# Reshaping a nanobody against EYP56_03015

The surface this nanobody covered was mostly helical, with acidic and polar side chains interspersed with leucines. Beside it, two strands met at a glycine-rich loop. The patch belongs to EYP56_03015, a nucleoid-associated protein from Planctomycetota. All structures and binding effects described here were computed, and none was measured in an experiment.

Target sequence: MFKGLAGLGSLLKQAQLISGRIQGLTEELRKRRAVGSAGGGLVEIEVNGLMEVLSCRIDQSLVDQRDRELLEDLVTTAFNQAVGKSRELHAEAMREMTGGLEIPGLEDALSKVLGEGPAGKADKEAENEEEGRRPG

Starting nanobody: QVQLVESGGGLVQAGGSLRLSCTASGRTSGIDVMAWFRQAPGKEREFLATVLGRRGRKYYMDSVKGRFTISRDKGKNTVYLQMDSLKPEDTAVYYCTADGVSASWSTYWGQGTQVTVSS

Numbering runs sequentially along each chain rather than by an antibody scheme. Each step applied its substitutions to the best design so far.

## Step 1: Y59L

Y59L, in the binder's CDR2 loop, ranked far worse than the start. Tyr59 had rested against the target's Asp67, Glu69, Leu70 and Asp73, and hydrogen-bonded to Asp73. The leucine variant could not be placed reliably on the target. Leucine has neither the broad ring nor the hydroxyl, and either loss may have mattered.

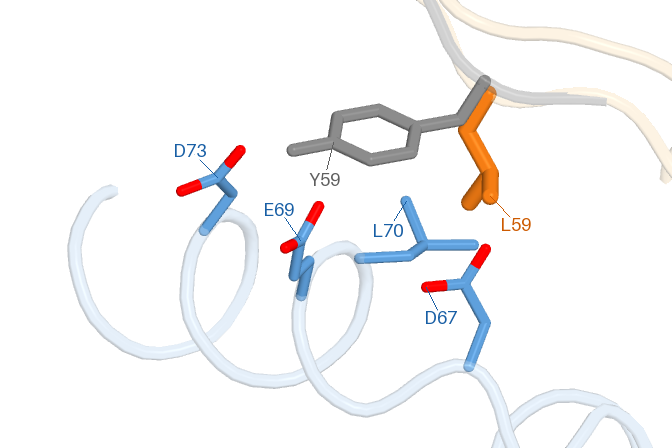
Y59L near target Asp67, Glu69, Leu70 and Asp73, with the old side chain in gray, the new one in orange and target residues in blue. In every panel, a dashed line is a polar contact in that particular model; the description keeps to bonds found in a majority of the models.

## Step 2: R55S/Y59I

The CDR2 pair R55S/Y59I scored far below the start and left the binding orientation uncertain. The binder's Arg55 had made no consistent contact, whereas isoleucine at 59 removed the same ring and hydroxyl as leucine had. That made Y59I the likelier cause, though neither substitution was tested alone.

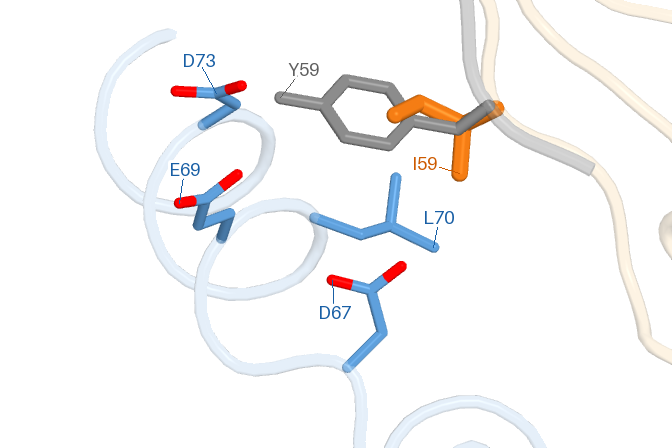
Y59I beside target Asp67, Glu69, Leu70 and Asp73.

## Step 3: G100V

With G100V, in CDR3, predicted binding was essentially unchanged. Glycine had only grazed target Gln81, while valine made a backbone hydrogen bond to it. The binder shifted, bringing its Val101 against target Asn80 and its Trp105 against Gln81 and Gly84. Its Asp99 lost a hydrogen bond to the backbone of target Gly40, perhaps offsetting those gains. The starting design stayed.

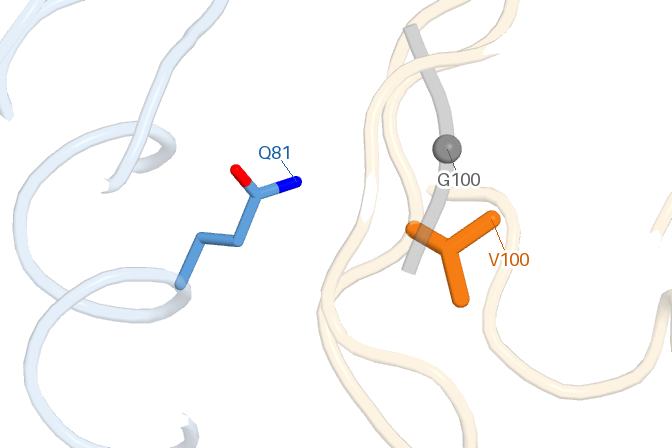
G100V next to target Gln81.

## Step 4: V33R

V33R, in CDR1, was predicted to impair binding severely. Val33 had sat against target Thr77, and the arginine variant had no dependable placement. A long, charged side chain probably fitted poorly in a space that suited a small hydrophobic one.

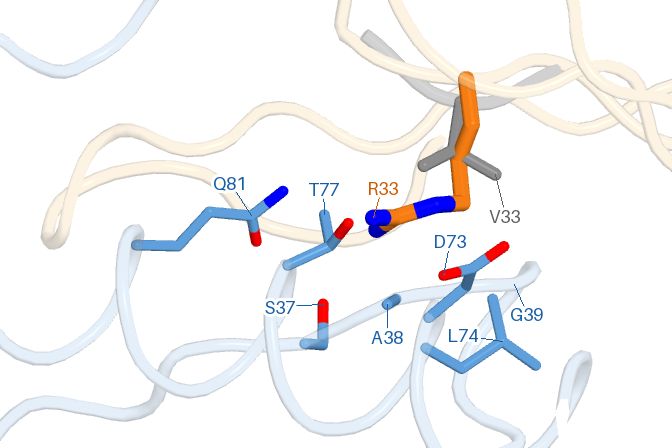
V33R overlaid on the earlier pose, near target Ala38, Gly39, Leu74 and Thr77.

## Step 5: V33M/R57L

V33M/R57L, spanning CDR1 and CDR2, ranked worse than the start. In a shifted pose, the binder's Met33 touched target Gly39 and Leu74 instead of Thr77. Its Arg57 had formed a salt bridge with target Glu69, but leucine only brushed Asp73. Losing a positive charge beside this acidic stretch was a plausible cost, although the methionine may have contributed.

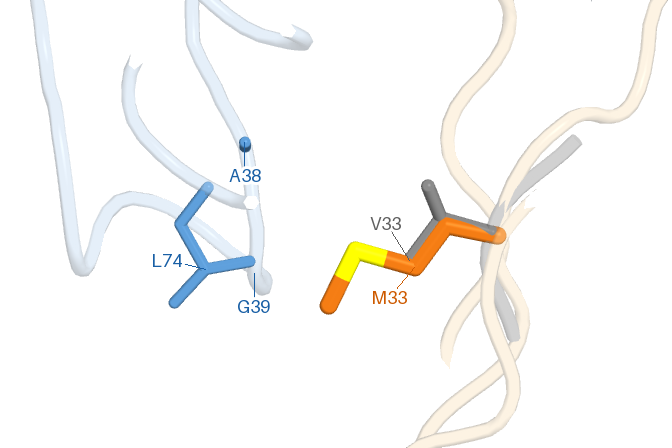
V33M with target Ala38, Gly39 and Leu74.

## Step 6: R55A/T97R

R55A in CDR2, combined with T97R in CDR3, was far inferior by the score. The binder's Arg55 had no regular partner, but its Thr97 had lain against target Gly40. Glycine lets a partner come right up to the backbone, so arginine may have lacked room. No trustworthy complex emerged, and the two effects could not be separated.

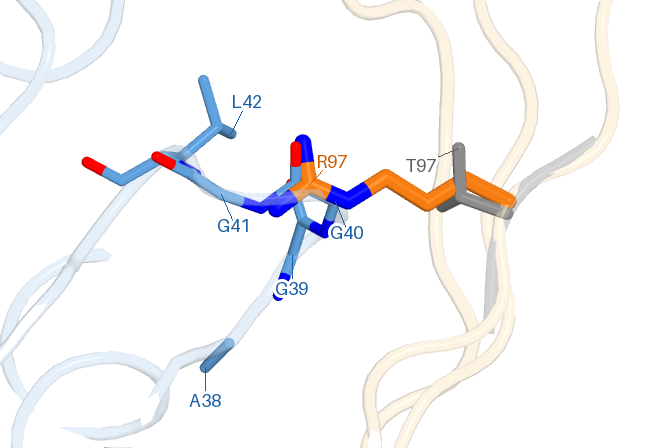
T97R overlaid on the earlier pose, beside target Ala38 through Leu42.

## Step 7: L52W

Predicted binding was sharply reduced by L52W, in CDR2. Leu52 had leaned on target Asp73, and the tryptophan variant found no convincing orientation. Its double ring was probably too bulky so close to the helix.

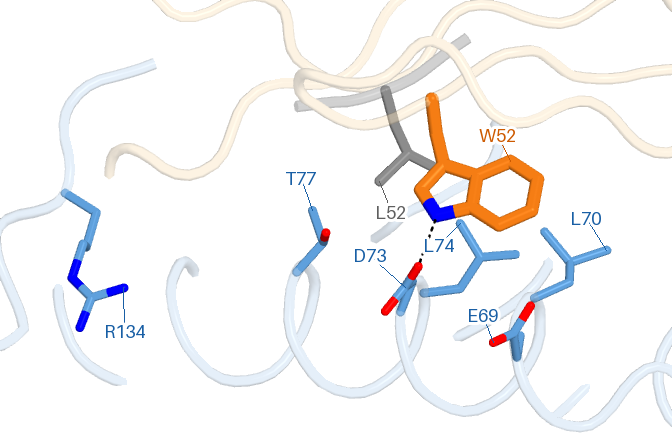
L52W among target Glu69, Leu70, Asp73, Leu74 and Thr77.

## Step 8: W105L/S106G

The CDR3 pair W105L/S106G ranked better and became the best design so far. Trp105 had made a backbone hydrogen bond to target Lys85, which Ser106 scarcely reached. Now Leu105 nestled against target Gln81 and Gly84, and Gly106 made a backbone hydrogen bond to Gln81. The binder's Val101 also met target Asn80 and Gln81, while target Gly40 lost its hydrogen bond with binder Asp99 and its contact with binder Thr107.

A smaller hydrophobic side chain followed by a flexible glycine may have let the loop settle against the helix. The credit belongs to the pair.

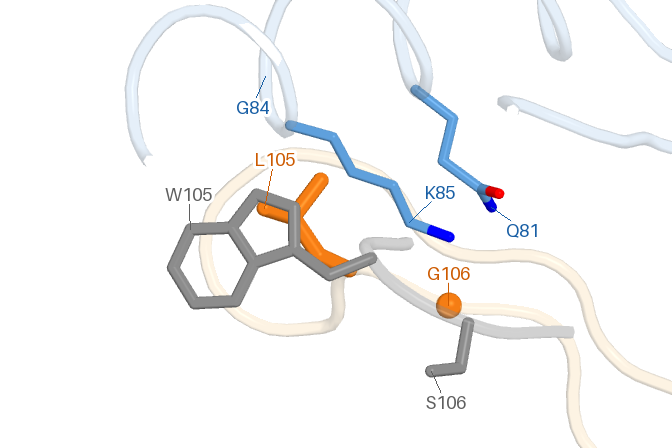
W105L/S106G with target Gln81, Gly84 and Lys85.

## Step 9: R57Y/L105Y

R57Y/L105Y, in CDR2 and CDR3, scored far below the step 8 design. In that design, the binder's Arg57 formed a salt bridge with target Asp73, and its Leu105 touched Gln81 and Gly84. The tyrosines removed a charge at one site and added bulk at the other. Either could explain why the variant had no reliable placement.

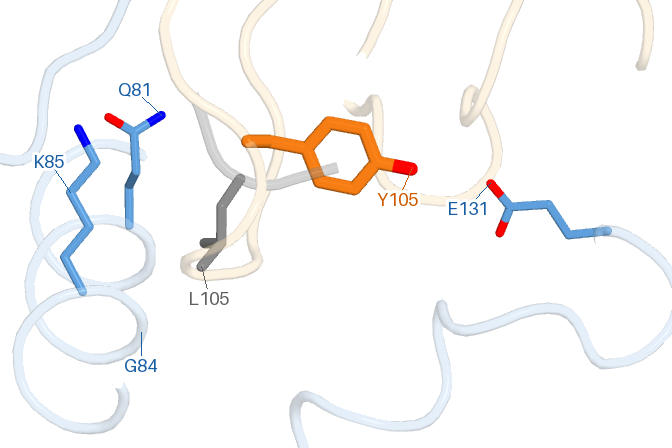
L105Y overlaid on the earlier pose, near target Gln81, Gly84 and Lys85.

## Step 10: G26D

G26D, in CDR1, was predicted to impair binding. Neither residue held a consistent contact, yet the pose moved. The binder's Tyr59 traded packing against target Asp67 for Asp73, and its Asp99 gained hydrogen bonds to target Ser37 and Gly40. Meanwhile, binder Val101 left target Asn80 and binder Leu105 left Gln81. Replacing glycine may have altered the loop's shape, with indirect effects on the interface.

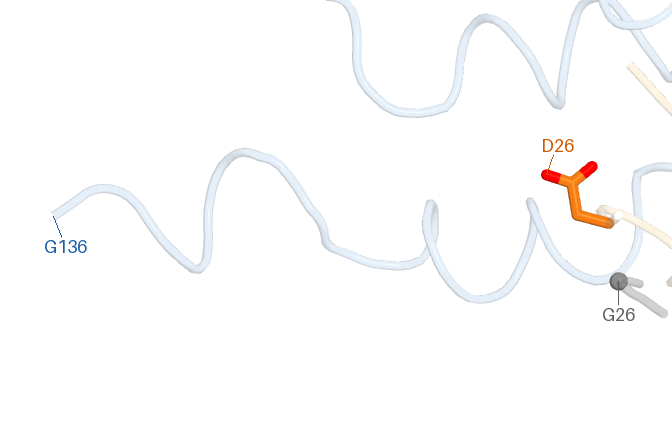
G26D with target Gly136.

## Step 11: T28E

T28E, also in CDR1, ranked worse than the step 8 design. Neither threonine nor glutamate engaged the target steadily, so the contacts did not explain the decline.

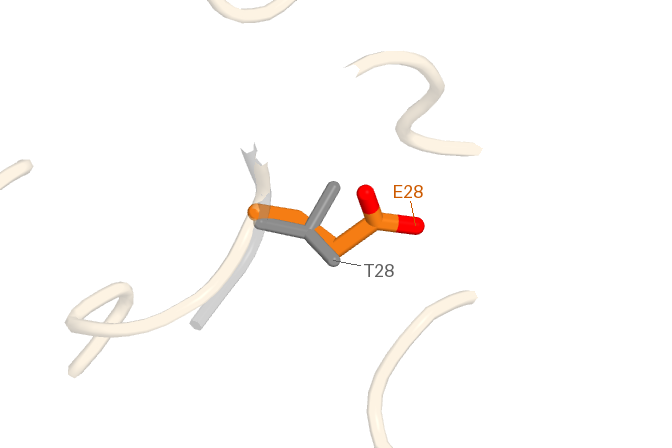
T28E, with no target residue close enough to be drawn.

## Step 12: R27K/V33R

With R27K/V33R in CDR1, predicted binding was greatly reduced, and the complex could not be modelled with confidence. The binder's Arg27 had no lasting contact, while its Val33 had touched target Leu74 and Thr77. Since V33R alone had caused a similar drop in step 4, it was the likely source here too.

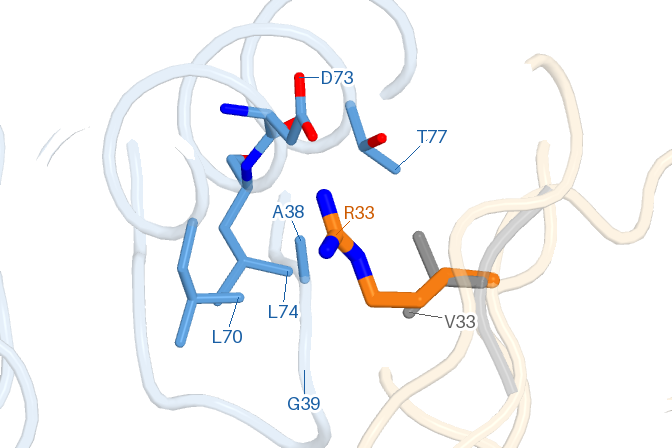
V33R overlaid on the earlier pose, near target Leu70, Asp73, Leu74 and Thr77.

## Step 13: R27G

The CDR1 substitution R27G was inferior by the score. Position 27 had no stable target partner before or after, but binder Val101 lost target Asn80, and binder Leu105 lost Gln81 and Gly84. As in step 10, a change in CDR1 seemed to unsettle CDR3.

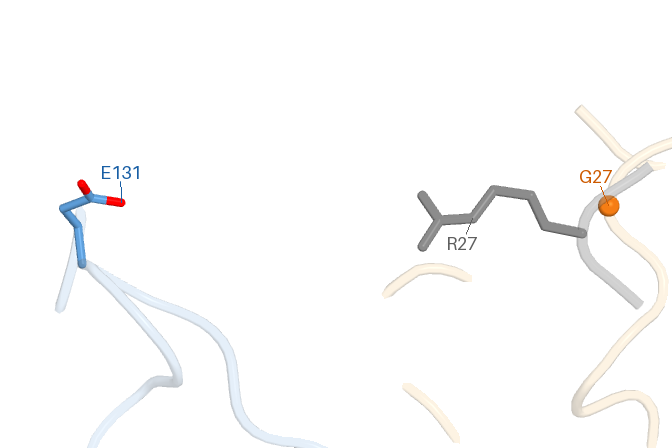
R27G with target Glu131.

## Step 14: A103D

A103D, in CDR3, scored above the step 8 design and was carried forward with W105L/S106G. It added a negative charge to the loop, but neither alanine nor aspartate touched the target consistently. The contacts offered no reason for the gain.

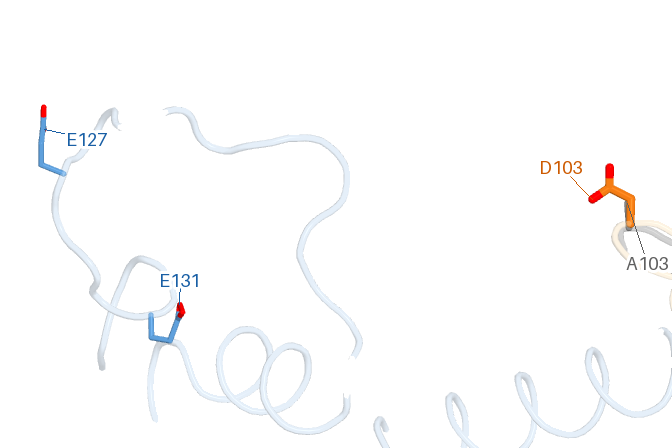
A103D with target Glu127 and Glu131.

## Step 15: L52I

L52I, in CDR2, was predicted to improve binding and joined the best design so far. Isoleucine kept leucine's contact with target Asp73 and added Leu74, while the binder's framework residue Asp62 gained a backbone hydrogen bond to target Gln65. Isoleucine is the same size as leucine but branches nearer the backbone. Together with the tryptophan result, this suggested that the site rewarded a better shape and had little room for more volume.

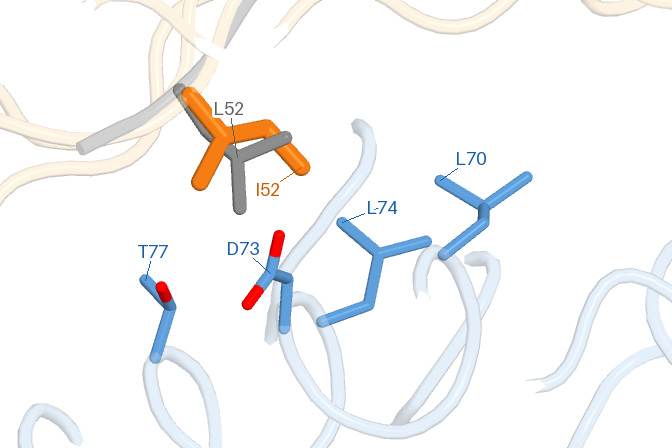
L52I among target Leu70, Asp73, Leu74 and Thr77.

## Step 16: D32R

D32R, in CDR1, ranked about level with the step 15 design and was not kept. Asp32 had both touched and hydrogen-bonded to target Thr77. Arginine instead formed a salt bridge with target Glu127, apparently an even trade.

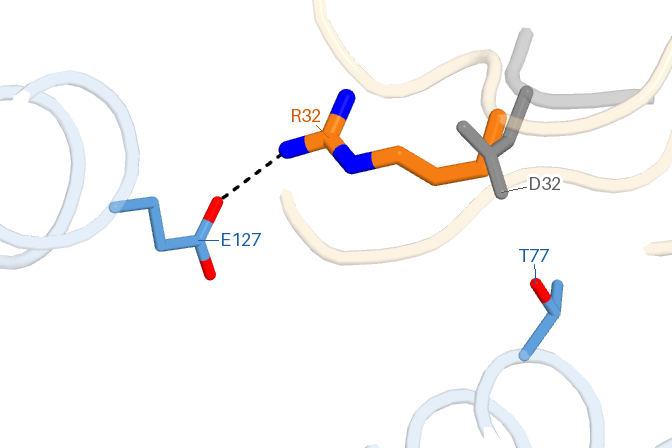
D32R with target Thr77 and Glu127.

## Step 17: G106T

G106T, in CDR3, ranked far worse than the step 15 design. Glycine's backbone hydrogen bond to target Gln81 disappeared, and threonine only skimmed target Lys85, much as the original serine had. That bond may have depended on a backbone shape that glycine adopts more easily.

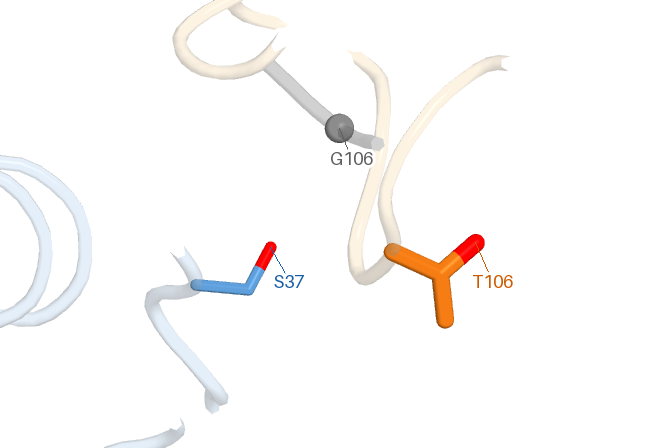
G106T with target Ser37.

## The final design: L52I/A103D/W105L/S106G

The overall best design came from step 15. It ranked far better than the start, and its interface was predicted with confidence.

Final sequence: QVQLVESGGGLVQAGGSLRLSCTASGRTSGIDVMAWFRQAPGKEREFLATVIGRRGRKYYMDSVKGRFTISRDKGKNTVYLQMDSLKPEDTAVYYCTADGVSDSLGTYWGQGTQVTVSS

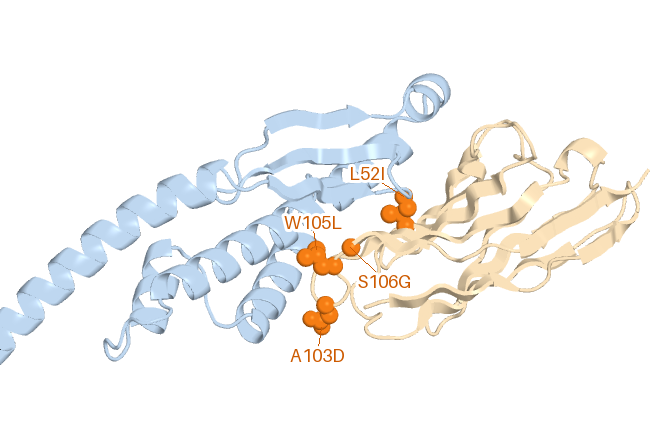
The final complex, with the target in pale blue, the binder in pale orange and side chains that differ from the start as orange spheres.

## What this target wants from a binder

Along the target's acidic helical stretch, from Glu69 to Thr77, the predictions favored tyrosine at binder position 59, offering both a ring and a hydrogen bond. They favored compact, branched hydrophobic residues, binder Val33 and Ile52, against target Leu74. Binder Arg57 supplied a positive charge for target Asp73, though it was only ever replaced alongside another residue.

Further along, around target Gln81 and Gly84, the preferred CDR3 paired Leu105 with Gly106, combining modest hydrophobic bulk with backbone hydrogen bonding. Binder Asp103 was also favored, for unclear reasons. The target's glycine-rich loop and its flanking strands were covered by binder Phe37, Phe47, Thr97, Asp99, Thr107 and Trp109, a group left largely untested.

The predictions argued against aliphatic replacements for the binder's Tyr59, arginine at 33, tryptophan at 52, threonine at 106 and, less certainly, arginine at 97. They also favored leaving binder positions 26 to 28 alone, since substitutions there ranked worse even without steady contact with the target.